Biochemist: An arginine stands at the end of the cysteine-bearing active-site loop of our target, bacterial arsenate reductase.

The target sequence is: MKKVLVLCTGNSCRSVMAEALINQLKDGYEAVSAGSFPAGYVHPKSIETLKRHGVDAGEPRSKSWDEFAGHEFDYVITVCDNAANEVCPVLMGSQTKLHWSTPDPAKAEGSDRDIEVAFDEAFNMLKTRIEQELP

The starting binder, a nanobody, is: QLQLVESGGGLVQAGGSMRLSCAASGTITDYIMGWHRQAPGKQRELVARIVDDDTGYDDSVKGRFTISRDNTKNTVYLQMNSLKVEDTAVYYCAAVSILRGFDDGDFDYWGQGTQVTVSS

In silico complex, binder last:
Amino acid sequence: MKKVLVLCTGNSCRSVMAEALINQLKDGYEAVSAGSFPAGYVHPKSIETLKRHGVDAGEPRSKSWDEFAGHEFDYVITVCDNAANEVCPVLMGSQTKLHWSTPDPAKAEGSDRDIEVAFDEAFNMLKTRIEQELP
Amino acid sequence: QLQLVESGGGLVQAGGSMRLSCAASGTITDYIMGWHRQAPGKQRELVARIVDDDTGYDDSVKGRFTISRDNTKNTVYLQMNSLKVEDTAVYYCAAVSILRGFDDGDFDYWGQGTQVTVSS
Repeated sequence: MKKVLVLCTGNSCRSVMAEALINQLKDGYEAVSAGSFPAGYVHPKSIETLKRHGVDAGEPRSKSWDEFAGHEFDYVITVCDNAANEVCPVLMGSQTKLHWSTPDPAKAEGSDRDIEVAFDEAFNMLKTRIEQELP
Repeated sequence: QLQLVESGGGLVQAGGSMRLSCAASGTITDYIMGWHRQAPGKQRELVARIVDDDTGYDDSVKGRFTISRDNTKNTVYLQMNSLKVEDTAVYYCAAVSILRGFDDGDFDYWGQGTQVTVSS
């Protein structure tokens, strides 16, 4: 079993979607997500987007990386640029570090439909990275 | 658009307490509200945020600072206790709607700031 930690500052959009995608698509992997300063909620469009693509979100939480103090991971994956330069101080040992730069879909300009499209685009970018980069 | 006005800053001795207030021009119930600070020569940093009843704090202020809000007054507070010289900064009230979210930690609406100076 390979353990994966997916990081983004708020742990509300991209890292939540990546967590759910890895857990559904990659046998032999177990993913969790966290943030350096959690938003305190999961963005509703993260859940809606996962549902539209047939991915079970479970009961995700926006949570601090401090909850994983003392845990070991095989992979640490950052999905937002703010998180790429952050060092998670609570993780020890050697991990494979990956960075999957993904635009924040909640910042998309325009209508609710335009934001929905941005979430689908982020979902597809993450899915592609998961398929290409997790053996 | 939502306008934010901070008050309550000033000069305080180390070890003292101070409460900042942020008055919003409209309803704040659908917003993530936050306090940032910027010390001279430093980057602006998120200190505390509140959404519904959930709060979050930077490690440097945990146990000393408390964010709260009164939705009937459209006001957010930052109670600062056990103040240190290192807490000297301009403090900014900020907001971002829950629908926009805060996955990158960015806020859309900002006040002009209030100076807090902690003297030894």

How do they meet?

Structural biologist: That arginine, Arg14, faces the binder's CDR3 loop, while the target's Phe37 and Tyr41 lie against a broader patch of CDR and framework residues. Numbering is sequential along each chain, not by an antibody scheme. All structures and outcomes here are computed, not measured.

Biochemist: Call the best design so far the parent. What does R49W+S97M do?

Structural biologist: Computed binding goes down sharply. In the parent, binder Arg49 rests on target Phe37 and hydrogen-bonds to the backbone of Pro38 and Ala39, while binder Ser97 only grazes target Tyr41. The variant cannot be placed reliably. Losing arginine's hydrogen bonds is a plausible cause, though the edits aren't separated.

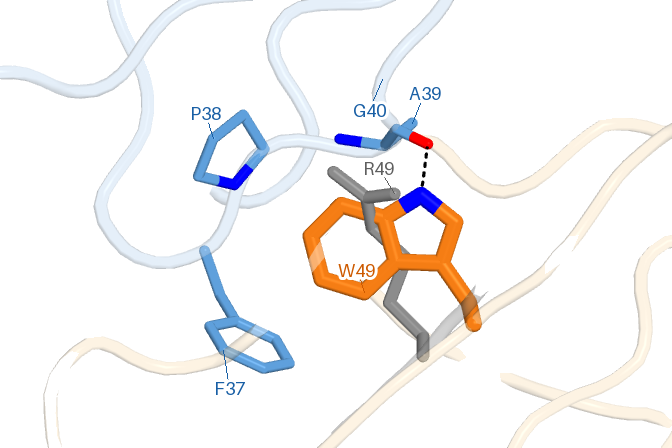
R49W beside target Phe37, Pro38 and Ala39, with the old side chain gray, the new one orange and target residues blue. Dashes in these pictures mark polar contacts in a single prediction; only those that persist from model to model count as bonds in the text.

Biochemist: And Y57I, in CDR2?

Structural biologist: The predicted effect is neutral, so the parent stays. Either side chain merely brushes target Phe37, suggesting little is at stake there.

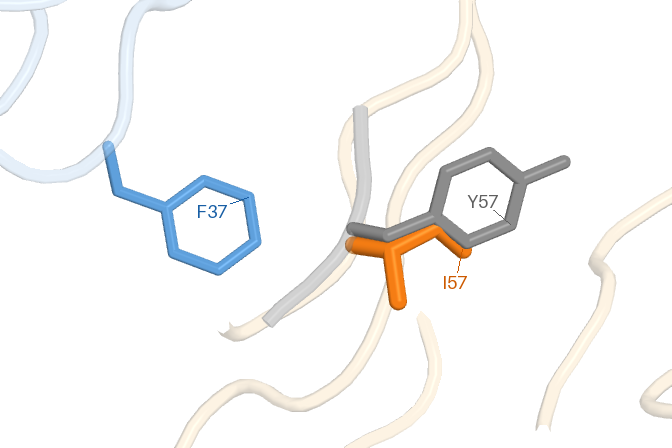
Y57I near target Phe37.

Biochemist: What about D104Y, in CDR3?

Structural biologist: The predicted effect is strongly negative. Binder Asp104 forms salt bridges with target Arg14 and Lys107, despite lying against the target's own Asp104. With tyrosine, no dependable pose emerges, perhaps because the ring is too bulky.

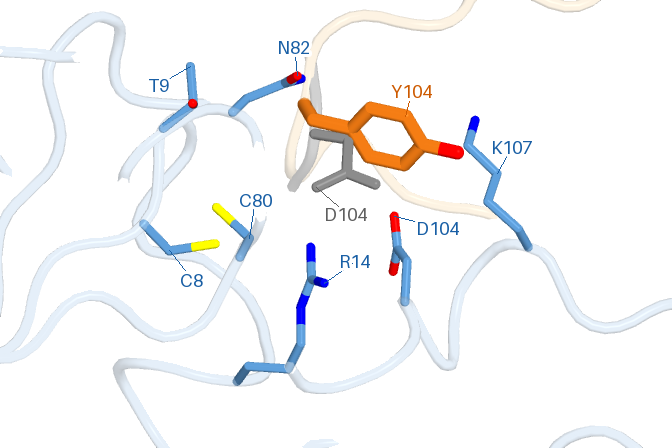
D104Y among target Arg14, Asn82, Asp104 and Lys107.

Biochemist: How does I98Y+D103E fare?

Structural biologist: Computed binding holds about level, and neither edit is kept. Binder Tyr98 retains the backbone hydrogen bond to target Tyr41 and adds packing against Pro44. Binder Asp103 pairs with target Arg14 and hydrogen-bonds along the backbone from Gly10 to Arg14, a natural cradle for an anion. The longer glutamate reaches target Cys8 and Ser15 but releases Asn11.

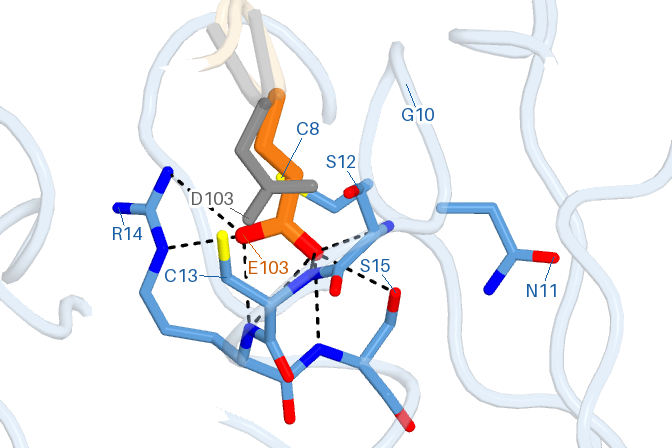
D103E with target Cys8 and Gly10 through Ser15.

Biochemist: And D103V+D106Y?

Structural biologist: Computed binding goes far down, with no trustworthy pose. Valine lacks the carboxylate that occupies the target's loop, and tyrosine cannot replace binder Asp106's salt bridge to target Lys107. Either loss could be responsible.

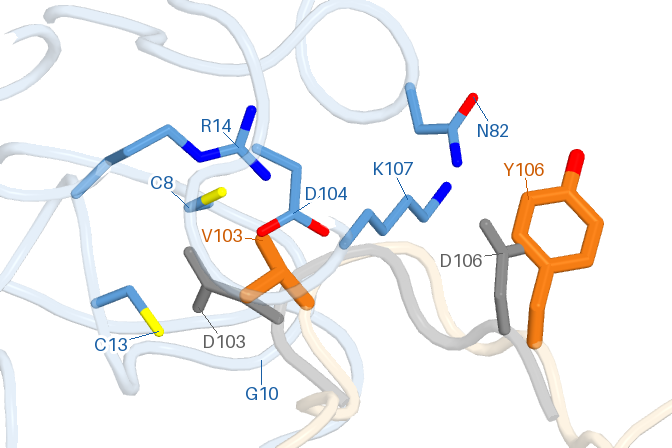
D103V+D106Y near target Cys13, Arg14 and Lys107.

Biochemist: What happens with Y57W+D104H?

Structural biologist: It has a large negative predicted effect. Binder Trp57 still only skims target Phe37. His104 hydrogen-bonds to target Arg14 and Asn82 without aspartate's salt bridges, and neighbouring binder Asp103 loses its bonds to target Ser12 and Cys13. I suspect the histidine ring unseats that neighbour.

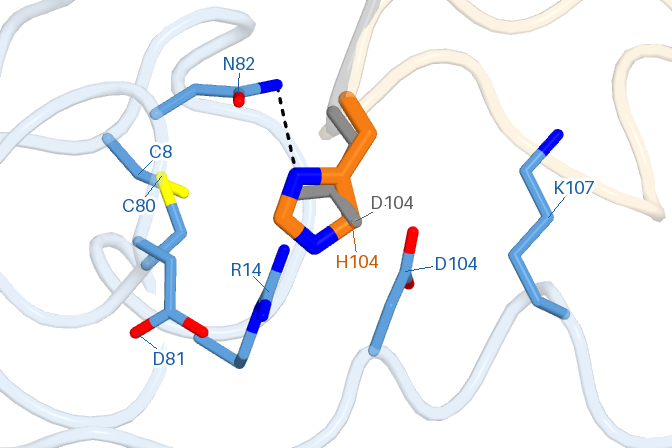
D104H among target Arg14, Asn82 and Asp104.

Biochemist: And D103E alone?

Structural biologist: Computed binding goes down. Glutamate again trades target Asn11 for Ser15, and binder Asp104 stops resting against target Lys107. The extra carbon may fit less well despite its added contacts, which suggests Tyr98 offsets a cost in the earlier pair.

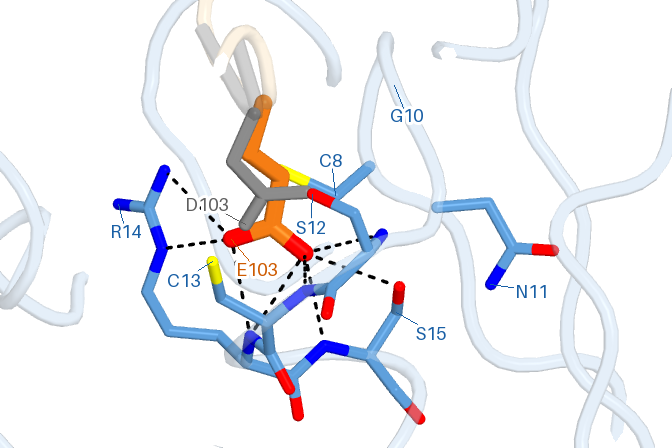
D103E beside target Asn11, Arg14 and Ser15.

Biochemist: What about I98R+D104N?

Structural biologist: Computed binding goes up, and this variant becomes the parent. Binder Arg98 keeps isoleucine's contacts with target Tyr41. Asn104 gives up the salt bridges but hydrogen-bonds to target Arg14, and no longer sets a negative charge against target Asp104. Binder Gly101 also gains a backbone hydrogen bond to target Lys107. Relieving repulsion without adding bulk may help, but neither edit can be credited alone.

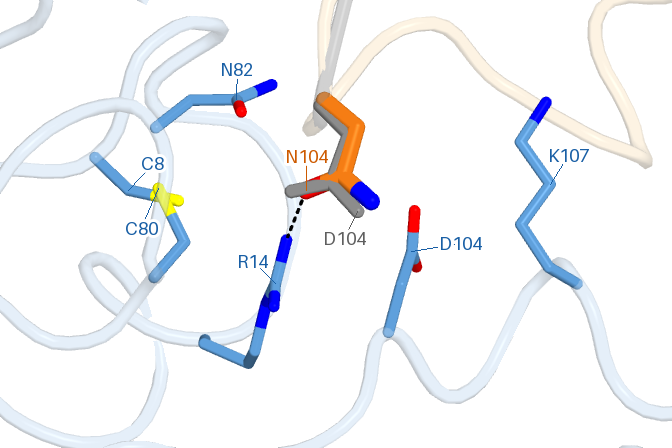
D104N among target Arg14, Asn82, Asp104 and Lys107.

Biochemist: From that parent, how does R98Y+G101I do?

Structural biologist: The predicted effect is heavily negative. Both new side chains lean on target Tyr41, but the backbone hydrogen bonds from binder positions 98 and 101 disappear, and binder Ile32 loses touch with Tyr41. A branched residue replacing glycine may reshape the loop.

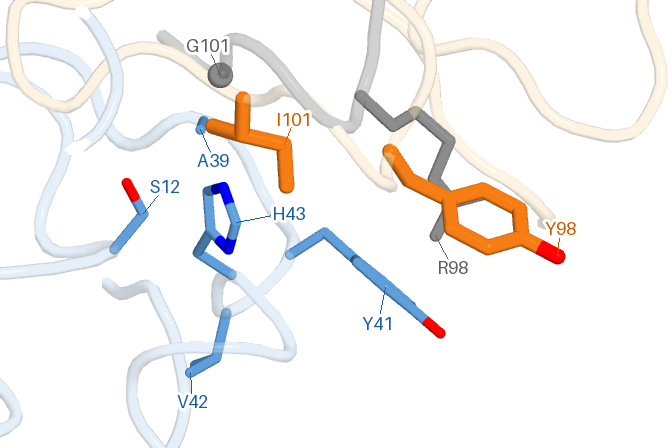
R98Y+G101I near target Ala39, Tyr41 and His43.

Biochemist: And R98Y+R100Y?

Structural biologist: Computed binding drops steeply. Binder Tyr98 keeps its bond to target Tyr41 this time. Tyr100 still lies against target Lys107, but the hydrogen bonds that binder Arg100 and Gly101 make to that lysine are gone. That looks the likelier cause, although the pair cannot prove it.

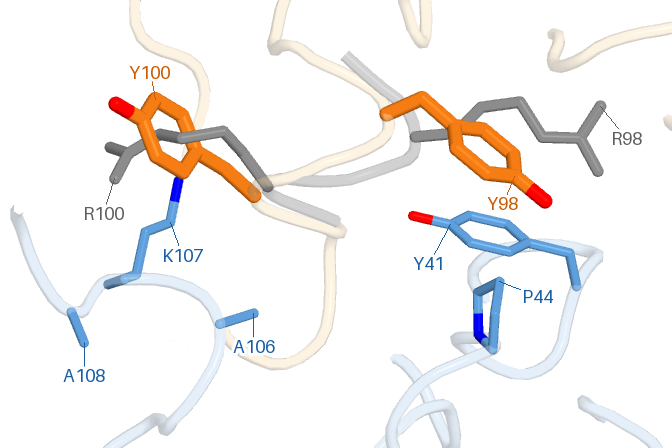
R98Y+R100Y near target Tyr41, Pro44 and Lys107.

Biochemist: What does G101F do by itself?

Structural biologist: It sends computed binding far down. The parent's glycine bonds to target Lys107 through its backbone, whereas the variant finds no convincing placement. As with isoleucine, the loop may lack room for a large side chain, or need glycine's flexibility.

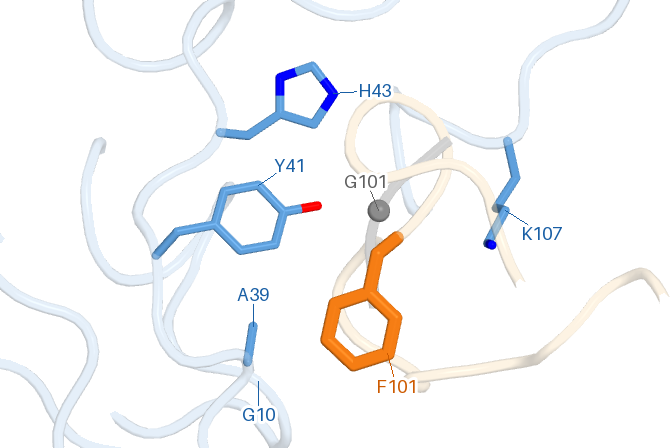
G101F laid onto the parent's pose, near target Tyr41, His43 and Lys107.

Biochemist: And I32V, in CDR1?

Structural biologist: The predicted effect is positive, and the edit is carried forward. Valine, one carbon smaller, sits against target Tyr41 just as isoleucine does. The contacts don't explain the gain.

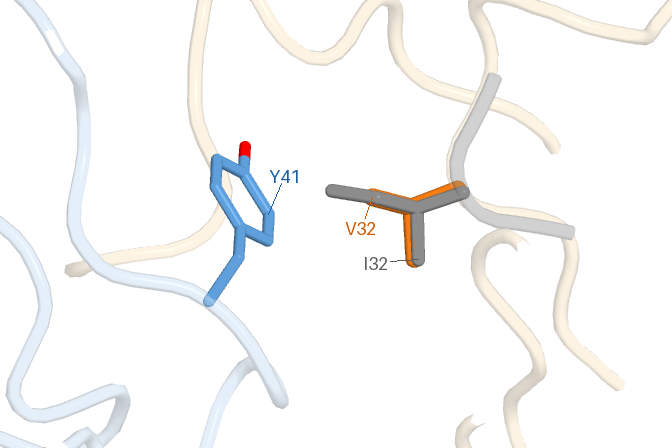
I32V beside target Tyr41.

Biochemist: How about D108R?

Structural biologist: Computed binding goes down a long way. Binder Asp108 makes only glancing contact with target Lys107, and arginine finds no lasting partner. Meanwhile binder Arg100 loses its packing and side-chain bond there, shifting toward target Gly110 and Ile115. The charge reversal may unsettle this already positive neighbourhood.

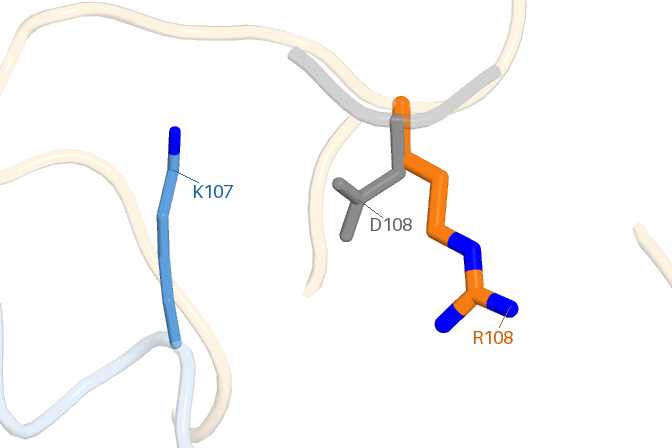
D108R near target Lys107.

Biochemist: What comes of F102H?

Structural biologist: A strongly negative predicted effect. Binder Phe102 covers target Pro38 and Ala39, whereas histidine only grazes Tyr41 and Ala106. Binder Arg49 also loses its packing against target Phe37. The more polar ring probably suits this nonpolar patch poorly.

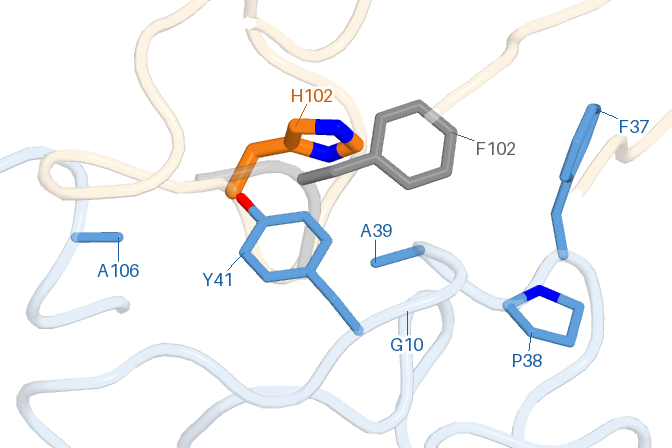
F102H near target Pro38, Ala39, Tyr41 and Ala106.

Biochemist: And F102P?

Structural biologist: Computed binding goes up, making this the parent. Proline leaves target Pro38 but stays against Ala39, so an aromatic ring seems unnecessary. It may supply nonpolar contact while stiffening CDR3 in a useful shape.

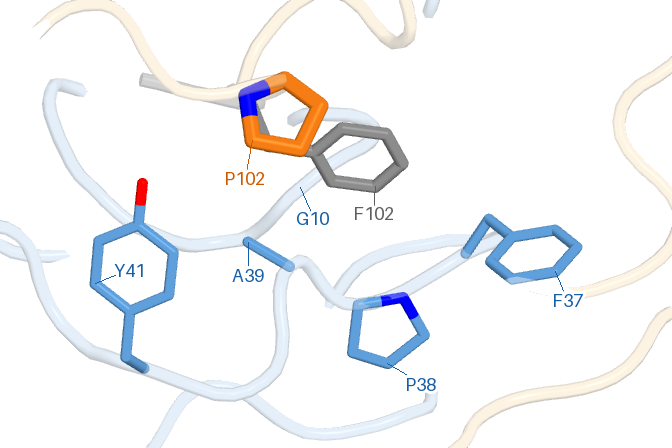
F102P near target Phe37, Pro38 and Ala39.

Biochemist: What about D103L+D106E?

Structural biologist: The predicted effect is severely negative, and no reliable complex emerges. Glutamate preserves the charge that pairs binder position 106 with target Lys107, but leucine cannot reproduce aspartate's side-chain bonds to the target's loop and Arg14. I suspect position 103, though it isn't isolated here.

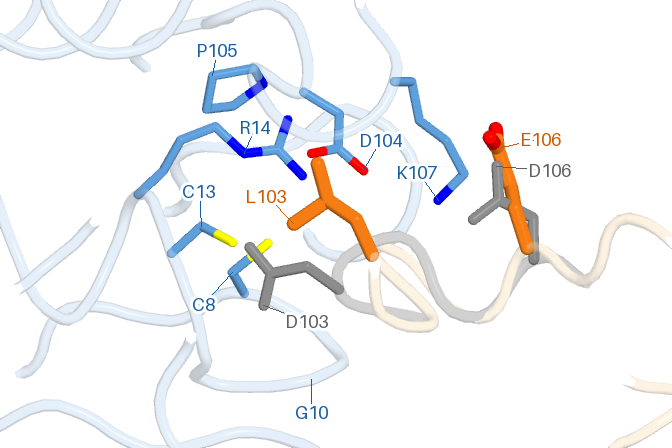
D103L+D106E laid onto the parent's pose, near target Cys13, Arg14 and Lys107.

Biochemist: Which design comes out best?

Structural biologist: The one carrying I32V+I98R+F102P+D104N. Its computed binding is far above the start's, and its interface is confidently predicted.

Its sequence is: QLQLVESGGGLVQAGGSMRLSCAASGTITDYVMGWHRQAPGKQRELVARIVDDDTGYDDSVKGRFTISRDNTKNTVYLQMNSLKVEDTAVYYCAAVSRLRGPDNGDFDYWGQGTQVTVSS

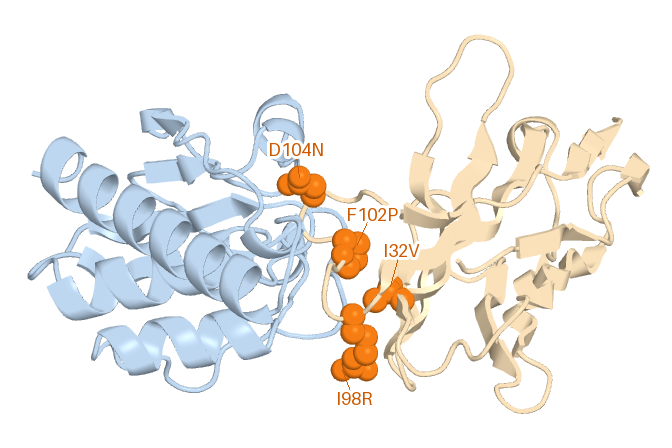
The final complex, with the target pale blue, the binder pale orange and side chains differing from the start as orange spheres.

Biochemist: So what does this target want from a binder?

Structural biologist: The predictions favor aspartate at binder position 103, nested in the target's loop and paired with Arg14, with a compact polar neighbour such as asparagine at 104. They favor binder Arg100 and Gly101 holding target Lys107, and a nonpolar residue at 102, preferably proline, against target Ala39. Alongside, binder Arg49 bonds to the backbone of target Pro38 and Ala39, while binder Val32 and the backbone of Arg98 engage target Tyr41.

They argue against lengthening the acid at binder position 103, bulk at 101, histidine at 102, rings at 104 and arginine at 108. Hydrophobic residues at 103 and aromatics at 49 or 100 also look unfavorable, though that evidence comes only from paired edits.